# A nanobody against a resolvase/invertase-type recombinase domain

The target is a Rhodobacterales protein containing a resolvase/invertase-type recombinase catalytic domain: MSIIWGYILEAPGRPPLAKQREVMRALGVDMSEFGTCWHDKITKGSTRPRSQLTGRNDLLLAVMEGDKVVIAAPLCLGLSERDAAWLLAELAERKVEVTVNGDLDTIKPGDDHSDMLRRVASAHNVHHVRVAKAKARAKSK

The starting binder is a nanobody (VHH): EVQLVESGGGLVQAGESLRLSCAASGSISTPYMEGWYRQPPGKQREGVAAIMVKDLIKYAESVKGRFAISKANAKNTVYLQMNSLRPEDTAVYYCKVRAQVDEYWGQGTQVTVSS

A model of the two together, with the target as the first chain:
């Protein structure tokens, strides 16, 4: 039986912790203390995700071929589109199955990543538009 | 059936040390977590320290710098070195091993730290 790992990323625009934990439990991640879920929280912007997402680094060290990784939403793969694409490539290299968004968005070893990369790009674009609108409203006051 | 047997518990004074051992009665195939939990009087069981895959080690914040977990793979044995013990470390200490879907617990060993 393969191990089911989880990764939680708390950062602006990502689902709340409680929602991410709910997805993890529903998909069989061991959410107990010393379980199979890794976690990062970023409260400020970061340009150095690979040095600052230490929970994600531990996930990459822990996974073995044939394991599964659960991510709650496309934005939880990384802090930018480029960062998320990097994580997907690293997981593919390790031959692990990746489930994003809790259901049928599963990428098996050897699968094409094009659809997931489009969803990641769309999620980051929506996030950037929301941030730009918030900044515009702040300036007009 | 593989059993985990803890040993090394006892009564000590604050500031002293104890070393707990957890020996498996047989071989456990490919564990991904080997660790220690404790249940203080009147409280829920809580994690203390664990060795994960690739020898990644986790500690509870309350024991960092005082406790050290290690293992001897050739003996199927996990150790917990407990230094600078405090009265609040008083608990029944359990070892736990996870391998795929299998979960193994020891029976527990009492550690009592008097002031």
């Amino acid at each position: 039986m393969s191990i089911i790992w989880g990764y939680i990323l708390e950062a602006p625009g990502r689902p709340p912790l409680a929602k991410q934990r709910e997805v993890m439990r529903a998909l069989g991640v061991d959410m107990s203390e010393f379980g199979t879920c890794w976690h990062d929280k970023i409260t400020k912007g970061s340009t150095r995700p690979r040095s600052q997402l230490t929970g994600r680094n531990d996930l990459l060290l822990a996974v073995m071929e044939g394991d599964k990784v659960v991510i709650a939403a496309p934005l939880c793969l990384g802090l930018s589109e480029r960062d998320a694409a990097w994580l997907l490539a690293e997981l593919a290299e390790r031959k692990v199955e990746v489930t994003v968004n809790g259901d049928l968005d599963t990428i098996k070893p050897g699968d094409d990543h094009s659809d997931m990369l489009r969803r990641v790009a769309s999620a980051h674009n929506v996030h950037h538009v929301r941030v730009a609108k918030a900044k515009a409203r702040a300036k007009s006051k | 059936e593989v059993q985990l047997v803890e040993s090394g518990g006892g009564l000590v004074q604050a500031g002293e040390s104890l070393r707990l051992s957890c020996a498996a009665s047989g071989s456990i195939s490919t564990p991904y977590m080997e660790g220690w939990y404790r249940q203080p009087p009147g409280k829920q069981r809580e994690g203390v320290a664990a060795i994960m895959v690739k020898d990644l080690i986790k500690y509870a914040e309350s024991v960092k710098g005082r406790f050290a977990i290690s293992k001897a793979n050739a003996k199927n044995t996990v150790y917990l070195q407990m230094n600078s013990l405090r009265p609040e470390d008083t608990a029944v200490y359990y070892c736990k091993v996870r391998a795929q879907v299998d979960e193994y617990w020891g029976q527990g060993t009492q550690v009592t730290v008097s002031s």

The site combines target strand residues I3, W5 and W38, a loop from D30 to T36, and helical residues D58, L61 and A62. In the starting binder, Y32 of CDR1 rests on target I3 and T36, while framework Y37 and G47 hydrogen-bond to target E33. CDR2 covers the aromatic residues and the helix, and CDR3 reaches target M1 and D30.

All structures and outcomes here are a model's predictions, plausible but untested by experiment. Numbering is sequential along each chain. Each trial modifies the incumbent, the best design so far, and all substitutions are in the binder.

## 1. Positions 53, 58 and 103

Changing V to S at position 53, K to Q at 58 and E to V at 103 is expected to reduce affinity. The variant has no reliable binding pose. In the incumbent, V53 lies against target W5 and A62, K58 against target F34 and W38, and E103 has no lasting contact. Serine may suit that nonpolar patch poorly, but its effect is not isolated.

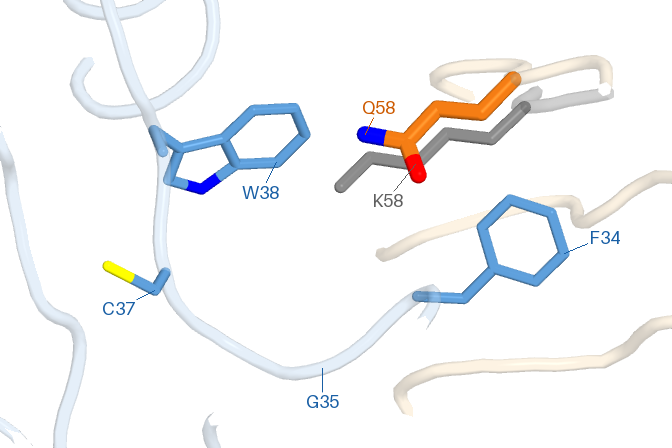
K to Q at position 58 beside target F34 and W38, with the old side chain gray, the new one orange and target residues blue. These views use one predicted model apiece and draw its polar contacts as dashes; the text goes by what most predictions agree on, which may be fewer bonds.

## 2. Positions 54, 58 and 101

A large drop in affinity is expected from K to T at position 54, K to G at 58 and V to I at 101. The model cannot place this variant with confidence. K54 and V101 only graze the target, so the likelier cause is glycine removing the side chain that covers target F34 and W38.

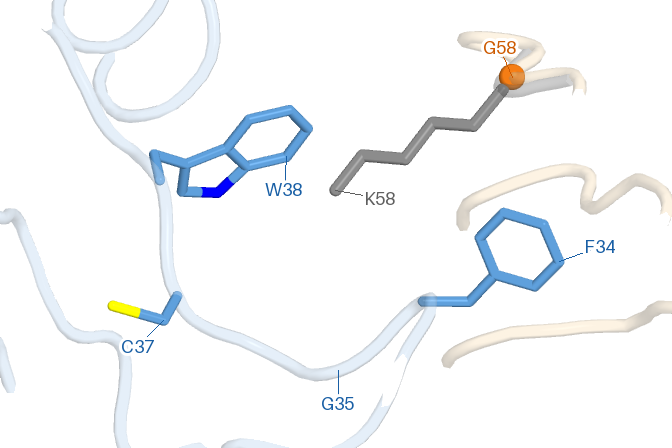
K to G at position 58, overlaid on the incumbent's pose near target F34 and W38.

## 3. Positions 32, 50 and 58

Together, Y to R at position 32, A to P at 50 and K to R at 58 are expected to reduce affinity sharply. No dependable pose emerges. All three original residues touch the target, with A50 against target F34. Proline could distort the strand there, although the three effects cannot be separated.

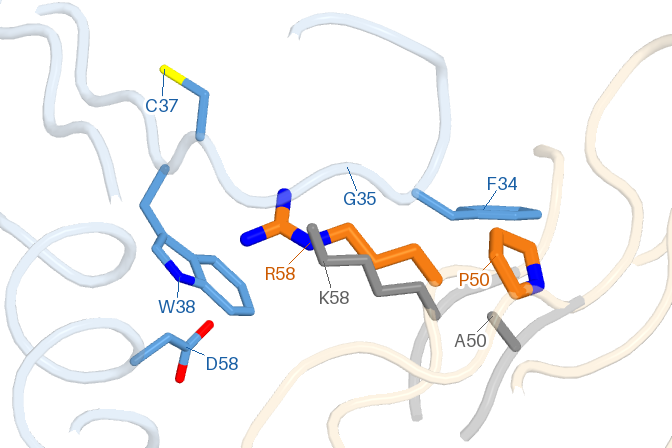
K to R at position 58 and A to P at 50, overlaid on the incumbent's pose near target F34, W38 and D58.

## 4. Positions 54, 56 and 100

With K to Y at position 54, L to H at 56 and Q to F at 100, expected affinity falls steeply. The binding mode becomes uncertain. L56 normally nestles among target W38, D58 and L61, and Q100 meets target M1. Three new rings may be hard to accommodate.

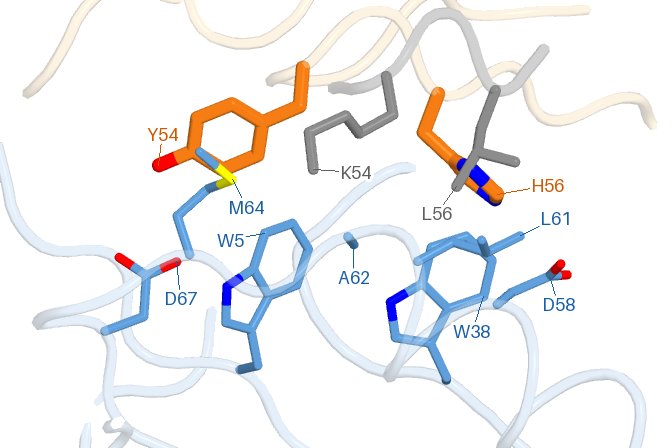
L to H at position 56 and K to Y at 54, near target W38, D58 and L61.

## 5. Positions 56, 58 and 101

Substituting L to N at position 56, K to F at 58 and V to N at 101 is expected to reduce affinity greatly. The complex is not reliably modelled. Polar asparagine probably replaces leucine poorly against target W38 and L61, and phenylalanine may crowd target F34.

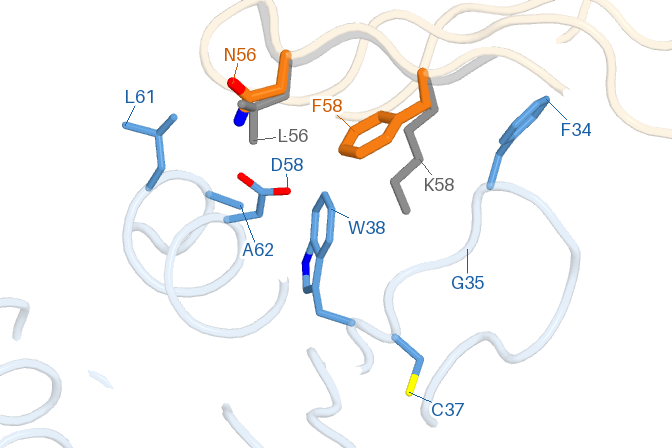
L to N at position 56 and K to F at 58, overlaid on the incumbent's pose near target F34, W38 and L61.

## 6. Positions 56, 58 and 98

The combination of L to V at position 56, K to G at 58 and R to H at 98 is expected to reduce affinity markedly. No convincing pose remains. Both side chains covering target W38 shrink, and histidine is unlikely to reproduce the salt bridge from R98 to target D30.

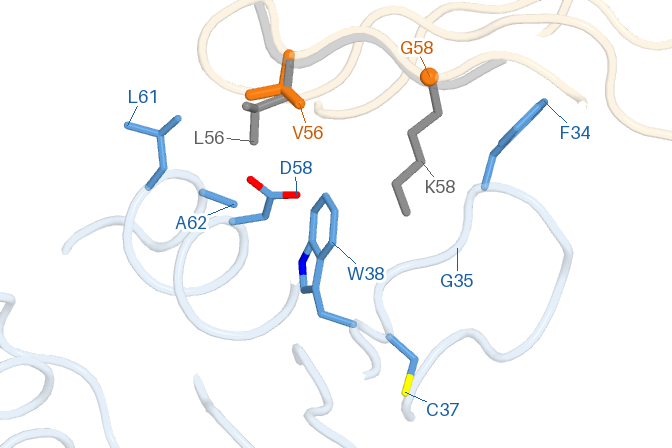
L to V at position 56 and K to G at 58, overlaid on the incumbent's pose near target F34, W38 and L61.

## 7. Positions 50, 96 and 100

For A to E at position 50, K to L at 96 and Q to L at 100, much lower affinity is expected. The nanobody's placement is unresolved. Glutamate may force a charge against target F34, while losing K96, which brushes target S32, removes a positive charge near an acidic loop.

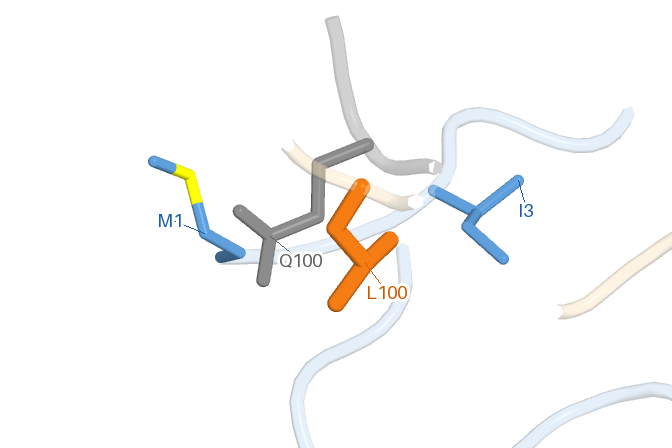
Q to L at position 100, near target M1 and I3.

## 8. Positions 33, 53 and 54

Making M to I at position 33, V to G at 53 and K to Y at 54 is expected to cost considerable affinity. The model finds no trustworthy pose. M33 and K54 touch the target only lightly, so losing valine's packing on target W5 and A62 is one plausible cause.

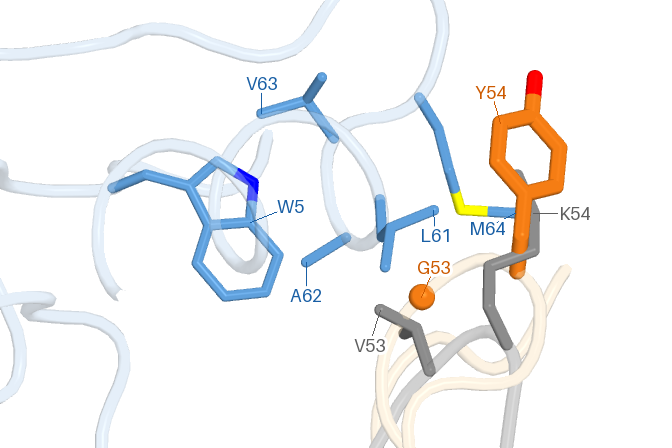
K to Y at position 54 and V to G at 53, near target W5, L61 and A62.

## 9. Position 101

On its own, V to Q at position 101 is expected to enhance affinity. This variant becomes the incumbent. Valine in this CDR3 position skims target M1, and glutamine has no persistent partner, so the contacts do not explain the gain.

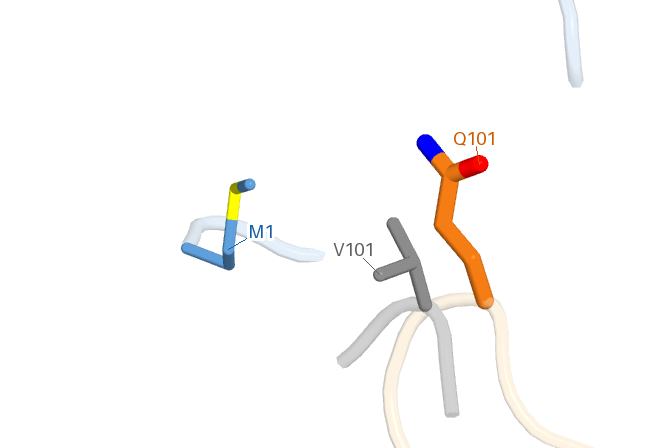
V to Q at position 101, near target M1.

## 10. Position 50

The single substitution A to S at position 50 is expected to reduce affinity severely. Serine still touches target F34. Binder M52 gains contact with target W5, but binder Y32 loses a hydrogen bond to target D30 present in the incumbent. A hydroxyl is probably costly to bury against the F34 ring, and a need for a small nonpolar residue would also fit the proline and glutamate variants.

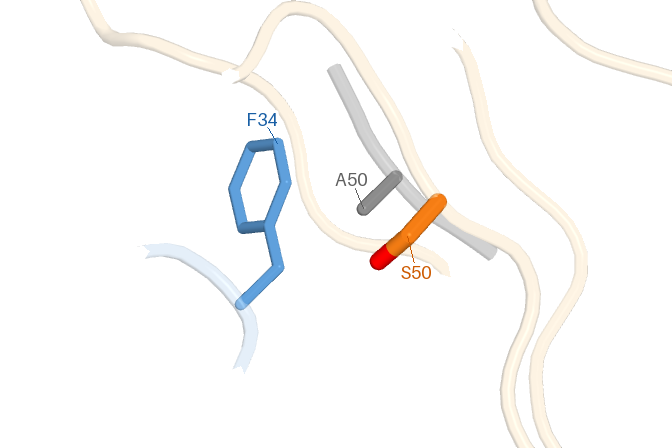
A to S at position 50, beside target F34.

## 11. Positions 32, 100 and 103

Introducing Y to R at position 32, Q to G at 100 and E to V at 103 is expected to enhance affinity. All three are carried forward.

Tyrosine's contacts with target I3, T36 and D30 give way to a different network. R32 packs against target I3 and M64, hydrogen-bonds to the M1 backbone and forms a salt bridge with D67. Its long chain and charged tip suit this mixed surface. G100 only brushes the target's N terminus, and V103 has no stable contact.

The pose also moves. Binder M33 gains target W5, M52 gains W38, and K58 pairs with target D58, while binder V53 leaves target W5 and L56 leaves L61. Arginine is a plausible contributor, but it is not tested alone.

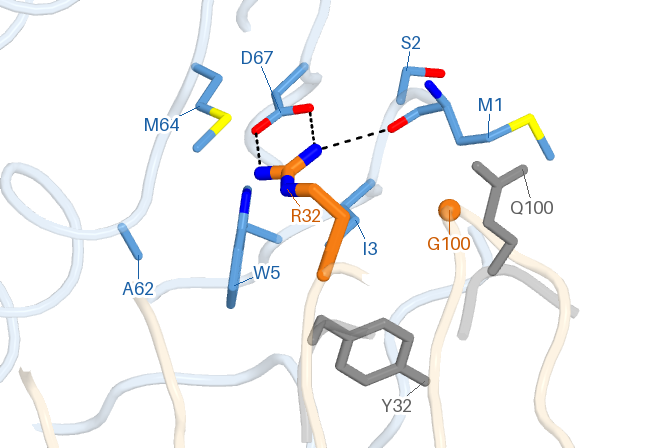
Y to R at position 32 and Q to G at 100, near target M1, I3, M64 and D67.

## 12. Position 30

Expected affinity is essentially unchanged by T to I at position 30. The incumbent stays. Threonine at this CDR1 position grazes target M1 and isoleucine makes no steady contact, suggesting a peripheral role.

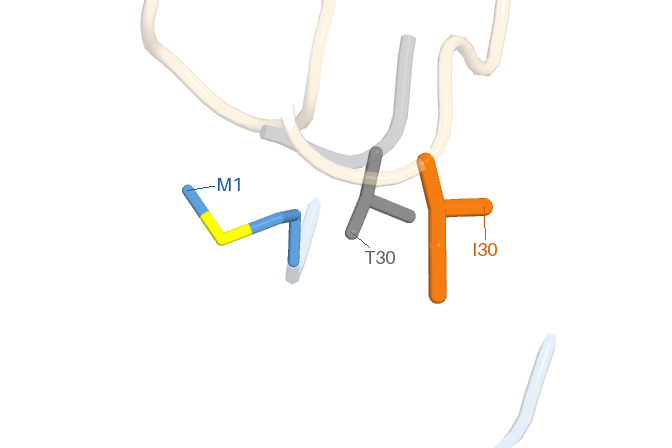
T to I at position 30, near target M1.

## 13. Positions 53, 58 and 99

Higher affinity is expected from V to A at position 53, K to Q at 58 and A to V at 99. This set enters the incumbent. A53 retains contact with target A62, and Q58 stays on target F34 while giving up the salt bridge to target D58. V99 presses on target M1, which alanine only skims. Binder M33 gains target I3, and binder K96 loses a salt bridge to target D30.

Added nonpolar packing may outweigh the lost charge pairs. Q58 also appears in trial 1, so its presence alone does not decide the outcome.

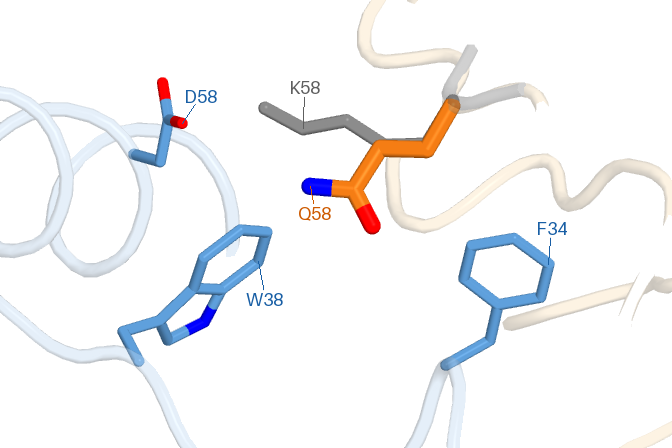
K to Q at position 58, near target F34, W38 and D58.

## 14. Position 56

Here, L to Y at position 56 is expected to reduce affinity. Tyrosine keeps leucine's contacts with target W38 and D58 and adds a hydrogen bond to D58, so the contacts alone do not account for the loss. The ring may fit less well than leucine.

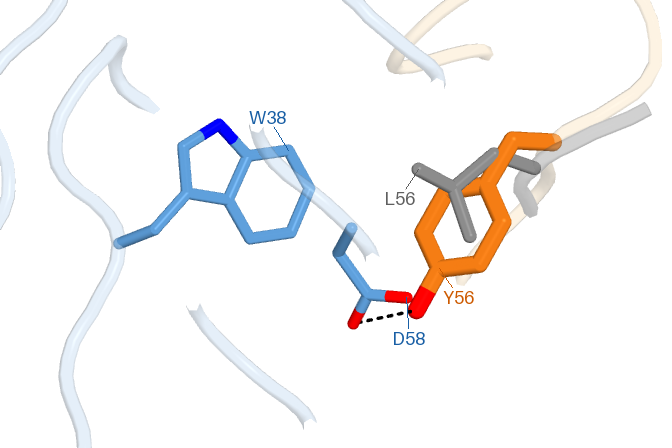
L to Y at position 56, beside target W38 and D58.

## 15. Positions 32, 56 and 96

Combining R to Q at position 32, L to I at 56 and K to Y at 96 is expected to reduce affinity. Q32 keeps target M1 and I3 but loses M64, the hydrogen bond to the A62 backbone and the D67 salt bridge. I56 adds target L61 and A62, and Y96 hydrogen-bonds to the target F34 backbone, where lysine only brushes the loop.

Smaller contacts appear elsewhere, but binder Y37 and M52 both stop packing on F34. That loss and the missing arginine network could each contribute.

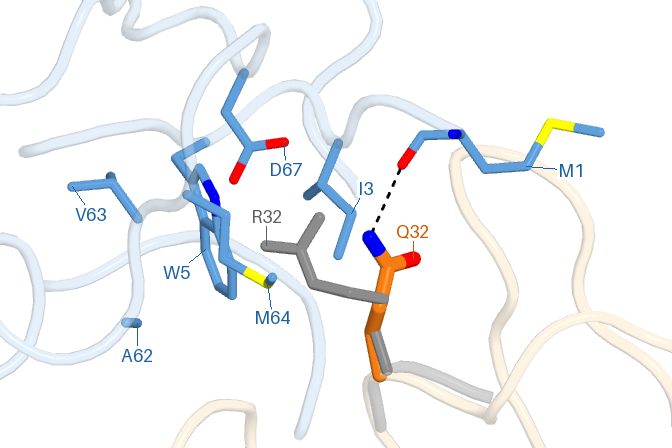
R to Q at position 32, near target M1, I3, M64 and D67.

## 16. Positions 32, 96 and 98

Changing R to K at position 32, K to R at 96 and R to I at 98 is expected to reduce affinity drastically. No credible pose is found. Isoleucine cannot replace the salt bridge from R98 to target D30, and lysine keeps the charge of R32 with less hydrogen-bonding capacity. Either may matter.

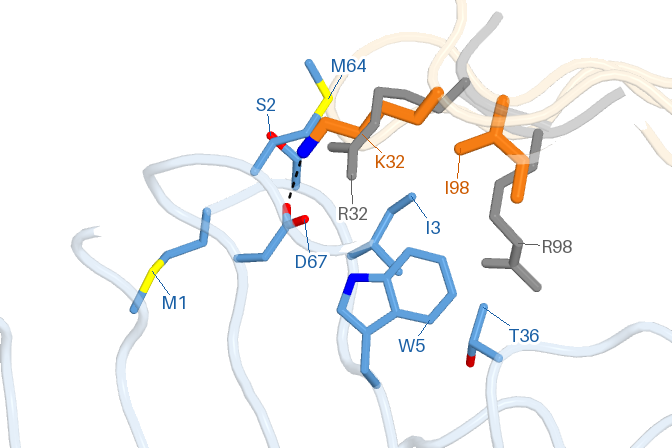
R to K at position 32 and R to I at 98, near target M1, I3, T36 and D67.

## 17. Position 56

Taken alone, L to I at position 56 is expected to leave affinity about the same. Leucine is retained. Isoleucine preserves contact with target W38 and D58 and adds L61. Its tolerance here suggests that the loss in trial 15 arises from positions 32 or 96.

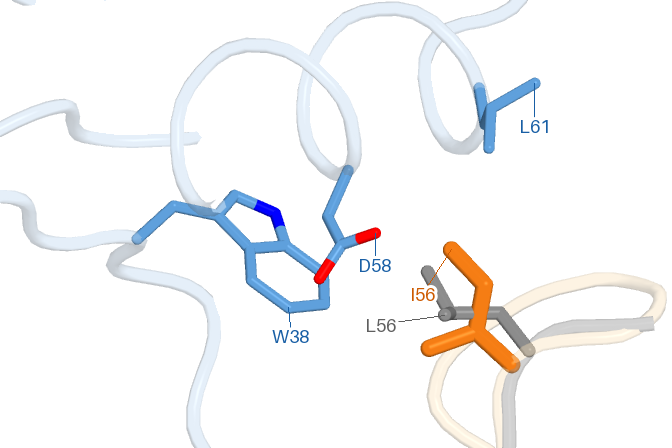
L to I at position 56, near target W38, D58 and L61.

## The resulting design

The best design, from trial 13, is: EVQLVESGGGLVQAGESLRLSCAASGSISTPRMEGWYRQPPGKQREGVAAIMAKDLIQYAESVKGRFAISKANAKNTVYLQMNSLRPEDTAVYYCKVRVGQDVYWGQGTQVTVSS

It carries R32, A53, Q58, V99, G100, Q101 and V103. Its interface is confidently modelled, and its predicted affinity is far above that of the starting binder. In this complex, Q101 packs on target I4 and hydrogen-bonds to the backbones of target I4 and G28.

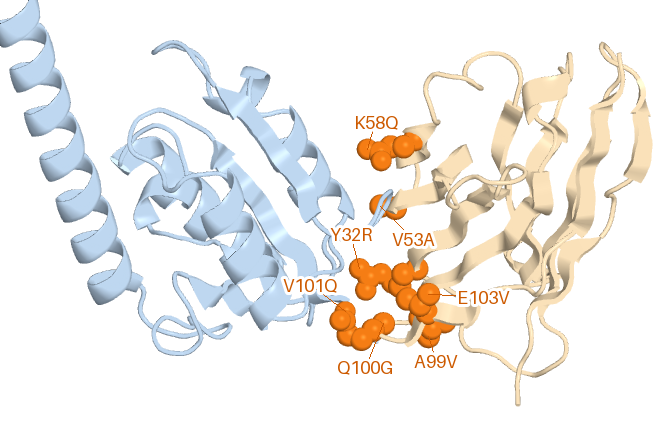
The final complex, with the target pale blue, the binder pale orange and side chains that differ from the start as orange spheres.

## What the predictions favor

The predictions favor nonpolar coverage of target F34 and W38, flanked by two arginines. Binder R32 reaches target D67 and nearby backbone, while binder R98 pairs with target D30. Both also pack on target I3, although neither is tested in isolation.

The clearest preferences are for small, nonpolar alanine at binder position 50 and aliphatic leucine or isoleucine at 56. Binder M33, M52, A53, Q58 and V99 complete the packing, and framework Y37 and G47 hold target E33. Glutamine is preferred to valine at 101.

Avoid serine at 50 and tyrosine at 56. On the weaker evidence of combined substitutions, also avoid glycine at 53 or 58, proline or glutamate at 50, and replacing either arginine. An extra hydrogen bond or contact does not by itself raise predicted affinity.